# Nanobody design against a RelE/ParE family toxin

The target was a type II toxin-antitoxin system RelE/ParE family toxin from Gammaproteobacteria.

Target sequence: MVILWDEEALSEADAAAVFYQQKQPGLGQRFLDNLEDAVSRIAHHPYIYRKIEANIRKCKLPHFPYGVIYRMQADTIQIIAVMHLRQEPGYWKHRI

Starting nanobody, numbered sequentially: QLQLQESGPGLVKPSETLSLTCTVSGGSIRLFLFAWGWIRQPPGKGLEWIGDIYYSDTTDYNPSLENRVTISVDTSKNQFSLKLSSVTAADTAVYYCARSPLFKSLRTYSPVRGQGTLVTVSS

Here is the predicted structure of the unmutated complex.
Amino acid sequence: MVILWDEEALSEADAAAVFYQQKQPGLGQRFLDNLEDAVSRIAHHPYIYRKIEANIRKCKLPHFPYGVIYRMQADTIQIIAVMHLRQEPGYWKHRI
Amino acid sequence: QLQLQESGPGLVKPSETLSLTCTVSGGSIRLFLFAWGWIRQPPGKGLEWIGDIYYSDTTDYNPSLENRVTISVDTSKNQFSLKLSSVTAADTAVYYCARSPLFKSLRTYSPVRGQGTLVTVSS
Repeated sequence: MVILWDEEALSEADAAAVFYQQKQPGLGQRFLDNLEDAVSRIAHHPYIYRKIEANIRKCKLPHFPYGVIYRMQADTIQIIAVMHLRQEPGYWKHRI
Repeated sequence: QLQLQESGPGLVKPSETLSLTCTVSGGSIRLFLFAWGWIRQPPGKGLEWIGDIYYSDTTDYNPSLENRVTISVDTSKNQFSLKLSSVTAADTAVYYCARSPLFKSLRTYSPVRGQGTLVTVSS
């Protein structure tokens, strides 16, 4: 199983980690640990999370107000967005 | 794609500070996704890890060098740097900058290394 990140999704993950690190020492790392755990769950069970559009799914992080927006293409998982849950639904659609 | 290029003086006098800059092109420095660091190869010897910076301000240094090493980042210039103080002839080496992924989900982004720059410590 191959995981490919959209560049804007990488930027969002980094920006979120910076934001949380500024709130509290170590919190940026905790955000990234939660994110890695979510991506790992997606890689093991790519179809268990709820569809939000045709072939687009969202995996919510348990301890942060963020979700991973992704899709499956053959044996590849594309990470489309690391989305704050208050963002406009579908703001990531230009990435597909 | 992402490329790393070392720059700085090729000749440094003993007791002075060796200072190198790594310029990143084809991508941005992501301090929470990747470690950004330095390695060196003295003549006729193997590679020696110098240190890394990640998570904005976390540094890990080789214990044998840690009292003399500073690694820093300027994200506005998309550059990171090495300063090694109080150099001696033993610090003569080819110096490489490098990027390594911090997480398993980033392993498709294999380590990237510059071409290297020779720094000679000599009077």

All structures and outcomes were computed from models of the binding interface, and none was measured.

## Variant 1

The binder changed from L to F at position 33 and L to P at position 106. These leucines had rested against target L10 and W5, respectively. Computed binding fell sharply, and the starting design remained the parent. No reliable pose emerged. Extra bulk in CDR1 or a proline constraining CDR3 could have been responsible.

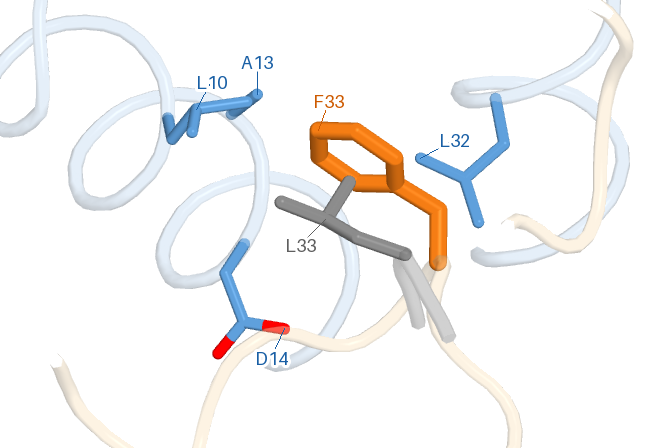
L to F at position 33, with the old side chain gray, the new one orange, and target L10, A13, D14 and L32 blue. The close-ups each come from a single predicted structure, whose polar contacts are dashed; a bond that most other predictions lack is treated as absent in the text.

## Variant 2

F to V at position 103 replaced a CDR3 ring that lay against target L32 and E36. The variant was a poorer predicted binder and was dropped. Its placement was uncertain, but valine may have been too short to reach the target helix.

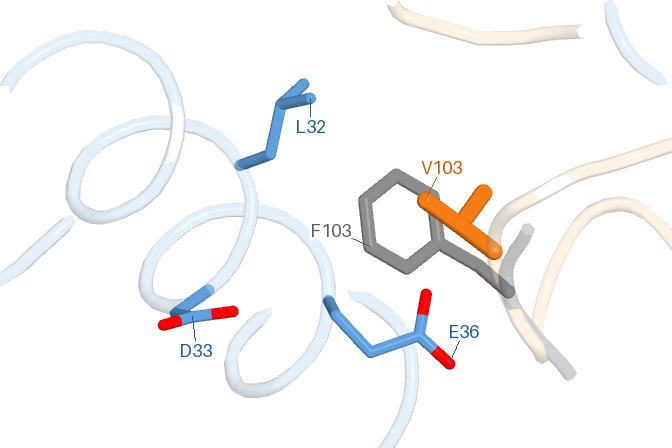
F to V at position 103, beside target L32, D33 and E36.

## Variant 3

This variant combined F to S at position 32, K to R at position 104 and L to F at position 106. Binder F32 had nestled among target A17, V18, Q21, G28 and L32, while K104 grazed target E36 and L106 touched target W5. Computed binding went down, and the parent stayed. No dependable pose was found. Losing the large nonpolar group at 32 was a plausible cause, though it was not isolated.

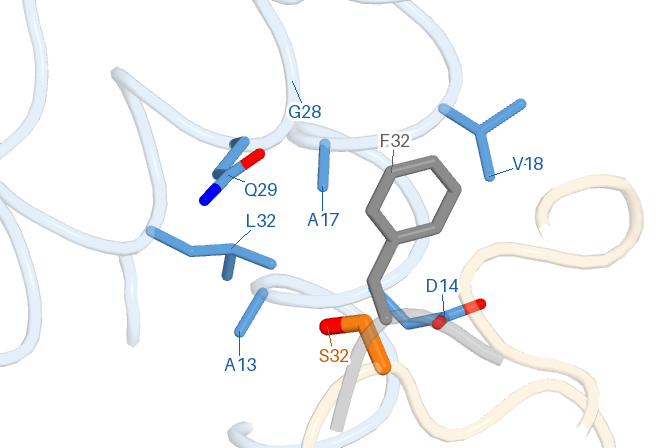
F to S at position 32, overlaid on the parent's pose near target A17, V18, G28 and L32.

## Variant 4

F to M at position 32 exchanged the same ring, at a site whose backbone hydrogen-bonded to target D14. The result was a better predicted binder and became the parent. Methionine kept that bond and the contacts with target A17, V18, Q21, G28 and L32. The unchanged contacts did not explain the gain, although a flexible chain may have fitted more easily between the helices.

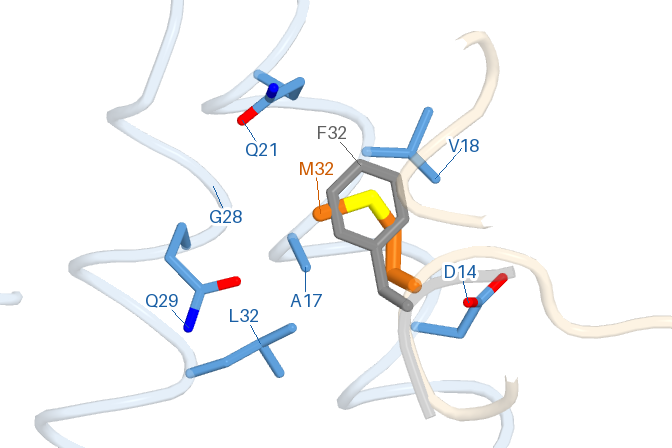
F to M at position 32, among target D14, A17, V18, Q21, G28 and L32.

## Variant 5

The replacements were Y to I at position 55, K to F at position 104 and S to Y at position 105. Binder Y55 had hydrogen-bonded to target Q29, the K104 backbone to target E36, and S105 to target W5 and E36. Together they were expected to hurt and were not kept. I55 only brushed the target, and F104 retained the backbone bond. Y105 gained a hydrogen bond to target S40 but lost those to E36, so forfeited polar contacts may have outweighed the new ones.

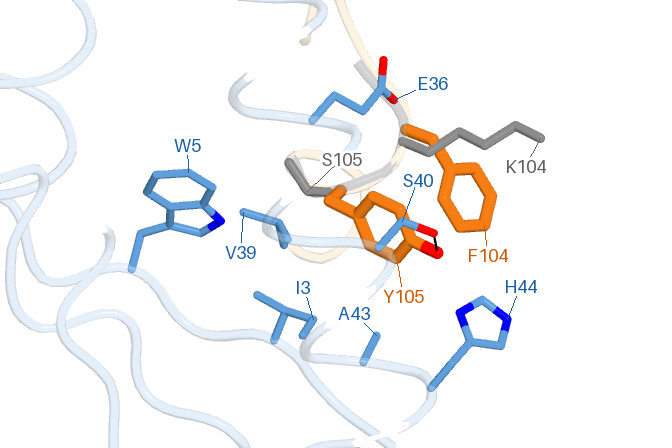
S to Y at position 105 and K to F at position 104, near target W5, E36, V39 and S40.

## Variant 6

M to L at position 32 altered the side chain lodged among target A17, V18, Q21, G28 and L32. Computed binding dropped steeply, so methionine stayed. The variant could not be placed reliably. Since methionine and phenylalanine had both been accommodated, shape probably mattered: leucine's forked end may fit less well than a slender chain or flat ring.

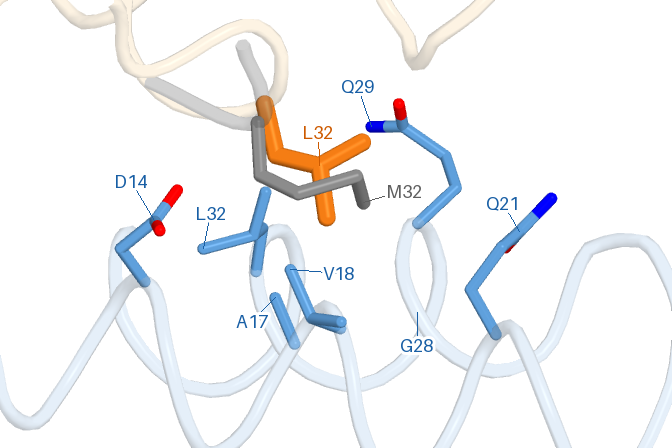
M to L at position 32, with target A17, V18, Q21, G28 and L32.

## Variant 7

Y to W at position 55 came with S to R at position 105 and Y to F at position 109. The old side chains had hydrogen-bonded to target Q29, E36 and the W5 backbone, respectively. This was a poorer predicted binder and was set aside. R105 formed salt bridges with target E36 and D37, but W55 made no lasting contact, and F109 lacked the hydroxyl that had reached target W5. Binder T108 also lost its bond to target I3, suggesting that the new charge pairs could not offset a looser hold on the strand.

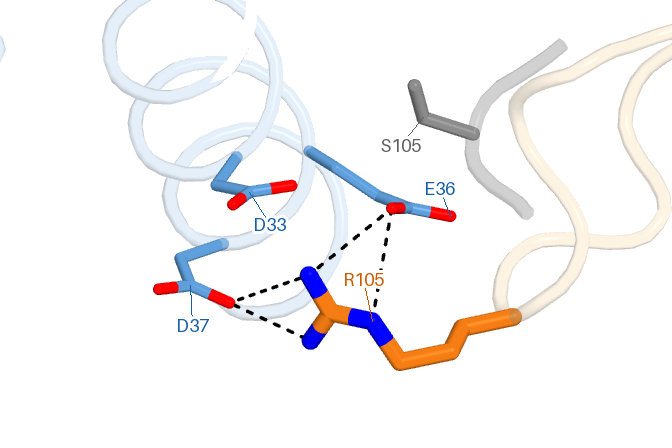
S to R at position 105 near target D33, E36 and D37, with the parent overlaid on the variant's pose.

## Variant 8

Y to T at position 55 shortened the CDR2 residue that leaned on and hydrogen-bonded to target Q29. The replacement was expected to hurt, and tyrosine was retained. Threonine had no consistent partner, probably because it could not span the gap. Binder Y109 also lost contact with target L10.

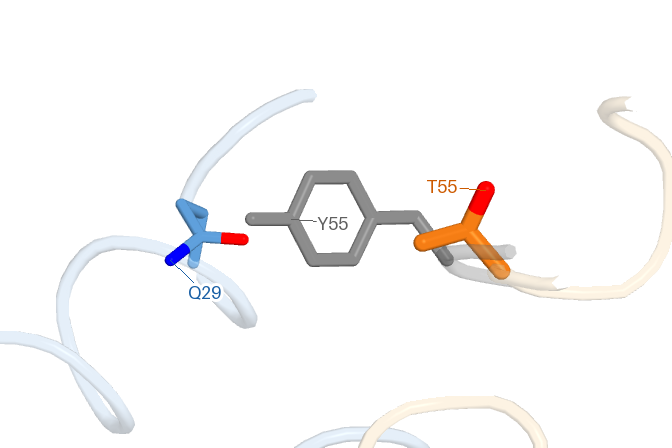
Y to T at position 55, beside target Q29.

## Variant 9

S to Y at position 105 was paired with T to I at position 108. Binder S105 had hydrogen-bonded to target W5 and E36, and T108 to the backbone of target I3. Computed binding was essentially unchanged, and the parent stayed. Y105 lay against target I3, E36, V39 and S40 and hydrogen-bonded to S40, while I108 met target L4. Added packing may have balanced the lost bonds, though CDR1 and CDR2 contacts shifted too.

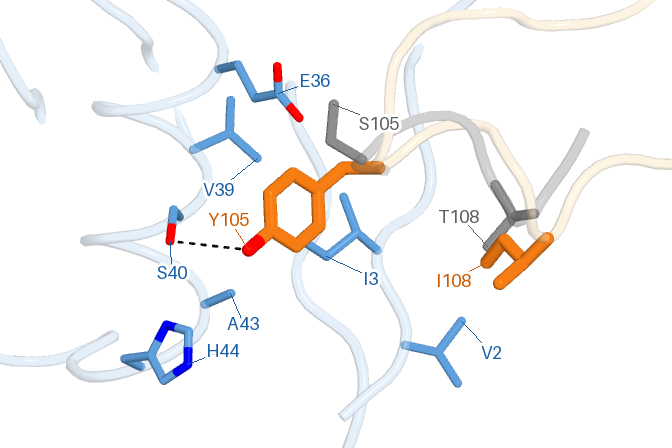
S to Y at position 105 and T to I at position 108, near target I3, E36, V39 and S40.

## Variant 10

The binder received L to T at position 31 and F to L at position 103. L31 had only skimmed target D14, and F103 had covered target L32 and E36. Computed binding went up, and both replacements were carried forward. T31 hydrogen-bonded to target D14, L103 still reached target E36, and binder Y55 shifted its packing to target V18 and Q21. A hydroxyl suits a neighboring carboxylate and may have helped, but neither replacement was tested alone.

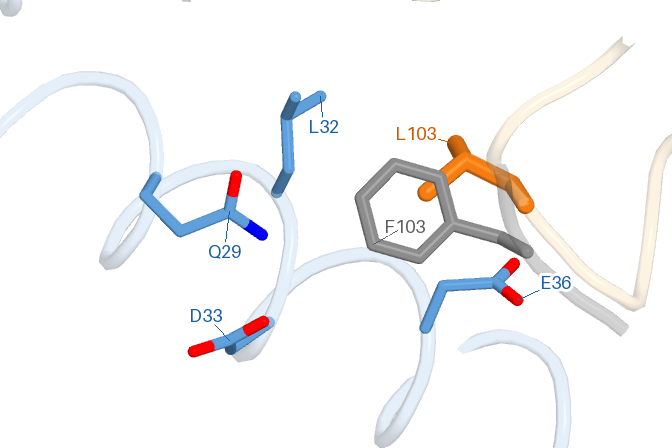
F to L at position 103, alongside target Q29, L32, D33 and E36.

## Variant 11

This variant carried M to I at position 32, L to R at position 33 and L to K at position 103. Binder M32 had filled the patch around target A17, L33 had touched target L10, D14 and L32, and L103 had met target E36. It was a much poorer predicted binder and was discarded. No trustworthy pose resulted. Branching at 32 or a charge in the largely nonpolar setting of 33 might have disrupted the fit.

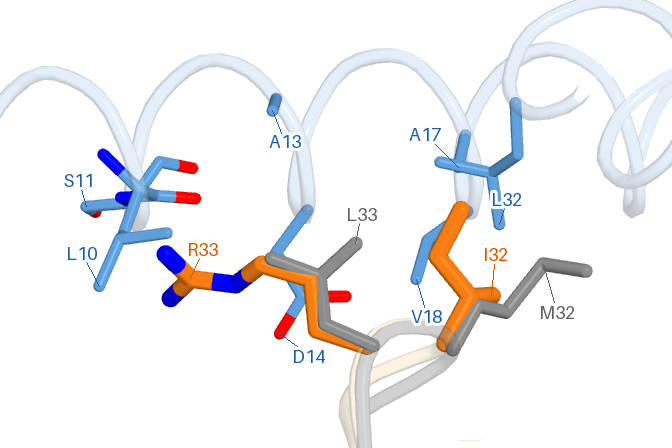
M to I at position 32 and L to R at position 33, overlaid on the parent's pose near target L10, D14, A17 and L32.

## Variant 12

S to D at position 105 replaced the hydroxyl that hydrogen-bonded to target W5 and E36. This was expected to hurt greatly, so serine stayed. Aspartate touched target V39 but lost those bonds and put a negative charge close to E36. Repulsion between the carboxylates was the likely reason.

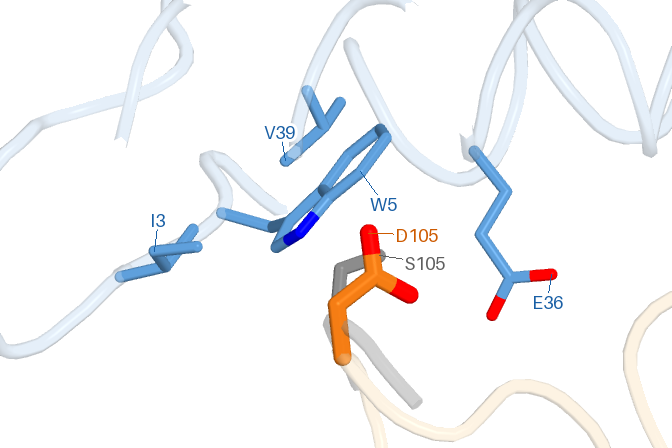
S to D at position 105, among target I3, W5, E36 and V39.

## Variant 13

The replacements were F to Y at position 34, T to R at position 58 and Y to Q at position 109. Of the old residues, only Y109 had made steady contact in the parent, with target L10. A better predicted binder resulted, and it became the parent. Q109 lay along target L4 and W5 and hydrogen-bonded to the W5 backbone, whereas Y34 just grazed target L10 and R58 had no stable partner. An amide suits exposed strand backbone, making Q109 a plausible but unproven contributor.

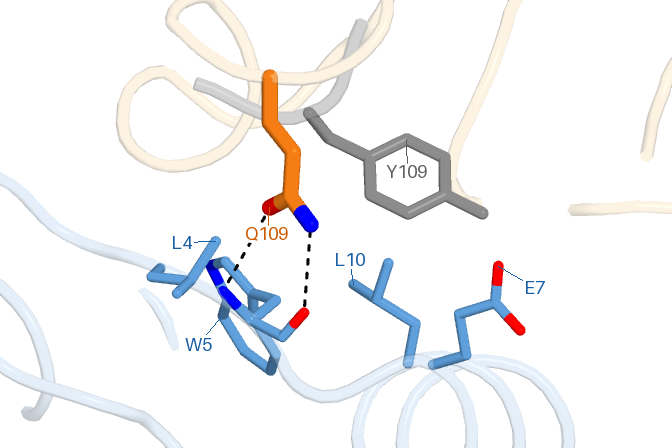
Y to Q at position 109, next to target L4, W5, E7 and L10.

## Variant 14

L to F at position 33, now on its own, enlarged a residue seated against target L10, D14 and L32. Computed binding went far down, and leucine was kept. The ring additionally reached target A13 and L35, and its backbone bonded to D14. These added contacts did not account for the loss; the ring may have crowded a space sized for leucine.

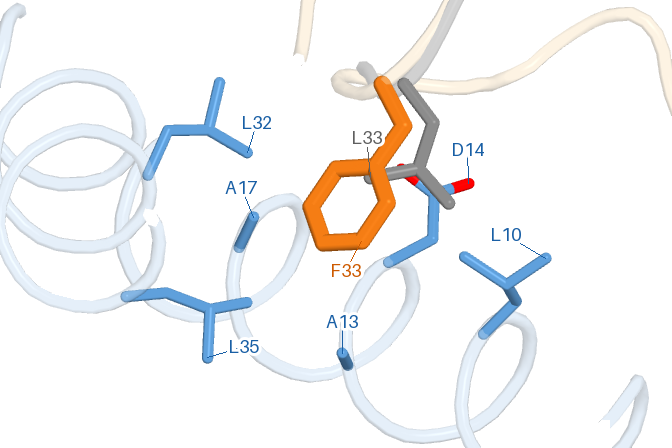
L to F at position 33, surrounded by target L10, A13, D14, L32 and L35.

## Variant 15

CDR1 took T to R at position 31, M to H at position 32 and L to N at position 33. T31 had hydrogen-bonded to target D14, while M32 and L33 had covered target L10, A17, V18 and L32. The combination was expected to hurt badly and was rejected. Its pose was unresolved, possibly because polar side chains made poor partners for this mostly nonpolar surface.

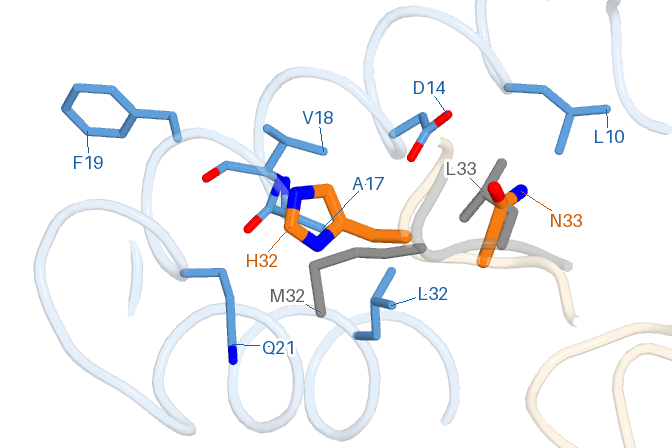
M to H at position 32 and L to N at position 33, overlaid on the parent's pose near target L10, D14, A17, V18 and L32.

## Variant 16

R to H at position 30 accompanied S to Y at position 105 and Q to W at position 109. Binder R30 had lightly touched target D14 and Q22, S105 had bonded to target W5 and E36, and Q109 had held target L4 and W5. Computed binding declined, leaving the parent in place. H30 remained peripheral, Y105 traded hydrogen bonding with target E36 for S40, and W109 only brushed target L10. Losing the strand contacts at 109 probably contributed.

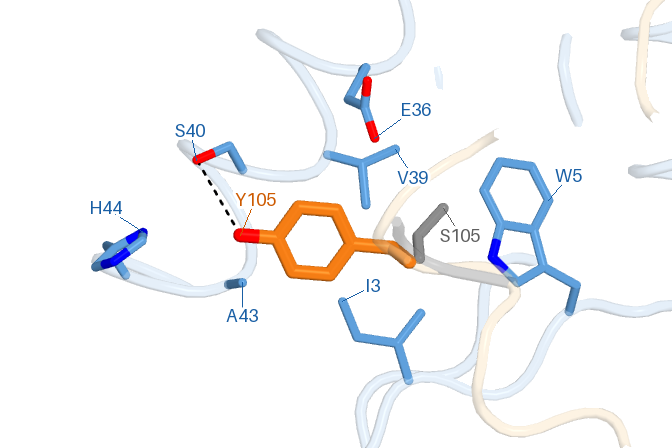
S to Y at position 105, with target I3, W5, E36, V39 and S40.

## Variant 17

R to A at position 107 and S to G at position 110 trimmed CDR3 residues with no persistent target contact. Computed binding held about level, and the parent was retained. Neither new residue engaged the target, which probably explained the indifference.

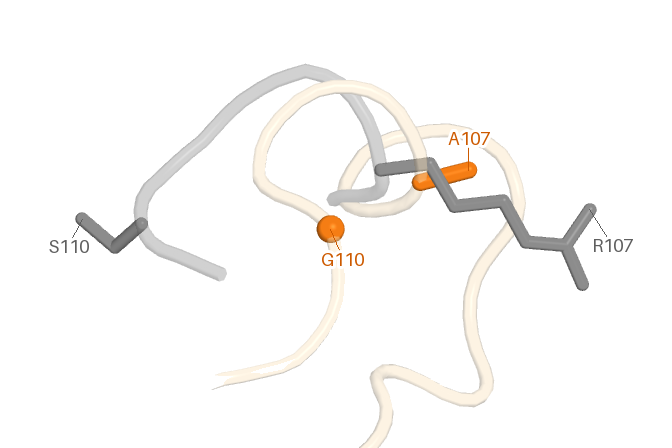
R to A at position 107 and S to G at position 110, with no target residue near enough to draw.

## Final design and what the predictions favored

Variant 13 was the best design overall, a far better predicted binder than the start, with a confidently modelled interface. It had accumulated T31, M32, Y34, R58, L103 and Q109.

Final sequence: QLQLQESGPGLVKPSETLSLTCTVSGGSIRTMLYAWGWIRQPPGKGLEWIGDIYYSDRTDYNPSLENRVTISVDTSKNQFSLKLSSVTAADTAVYYCARSPLLKSLRTQSPVRGQGTLVTVSS

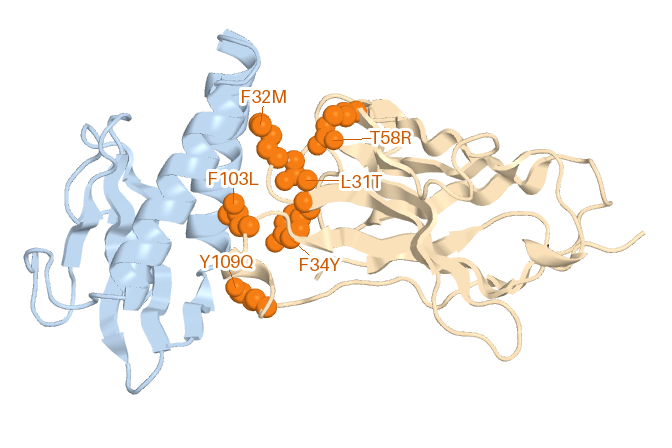
The final complex, with the target pale blue, the binder pale orange and side chains that differ from the start as orange spheres.

Against the target's helices, the predictions favored closely fitted nonpolar side chains in CDR1: methionine at binder position 32 for the patch around target A17, V18 and L32, and leucine at 33 for target L10. Beside them, a hydroxyl at 31 could bond to target D14. Reach appeared to matter at binder position 55, where tyrosine was preferred, and at 103, where leucine or phenylalanine met target E36.

In CDR3, the favored arrangement had serine at 105 bridging target W5 and E36, the backbone of 104 bonding to E36, leucine at 106 against target W5 and L10, and a hydrogen-bonding side chain such as glutamine at 109 along the target strand.

The predictions argued against leucine at binder position 32, phenylalanine at 33, short side chains at 55 or 103, and a negative charge at 105. Polar or charged residues at 32 and 33 also fared poorly, although they were only tried alongside other replacements.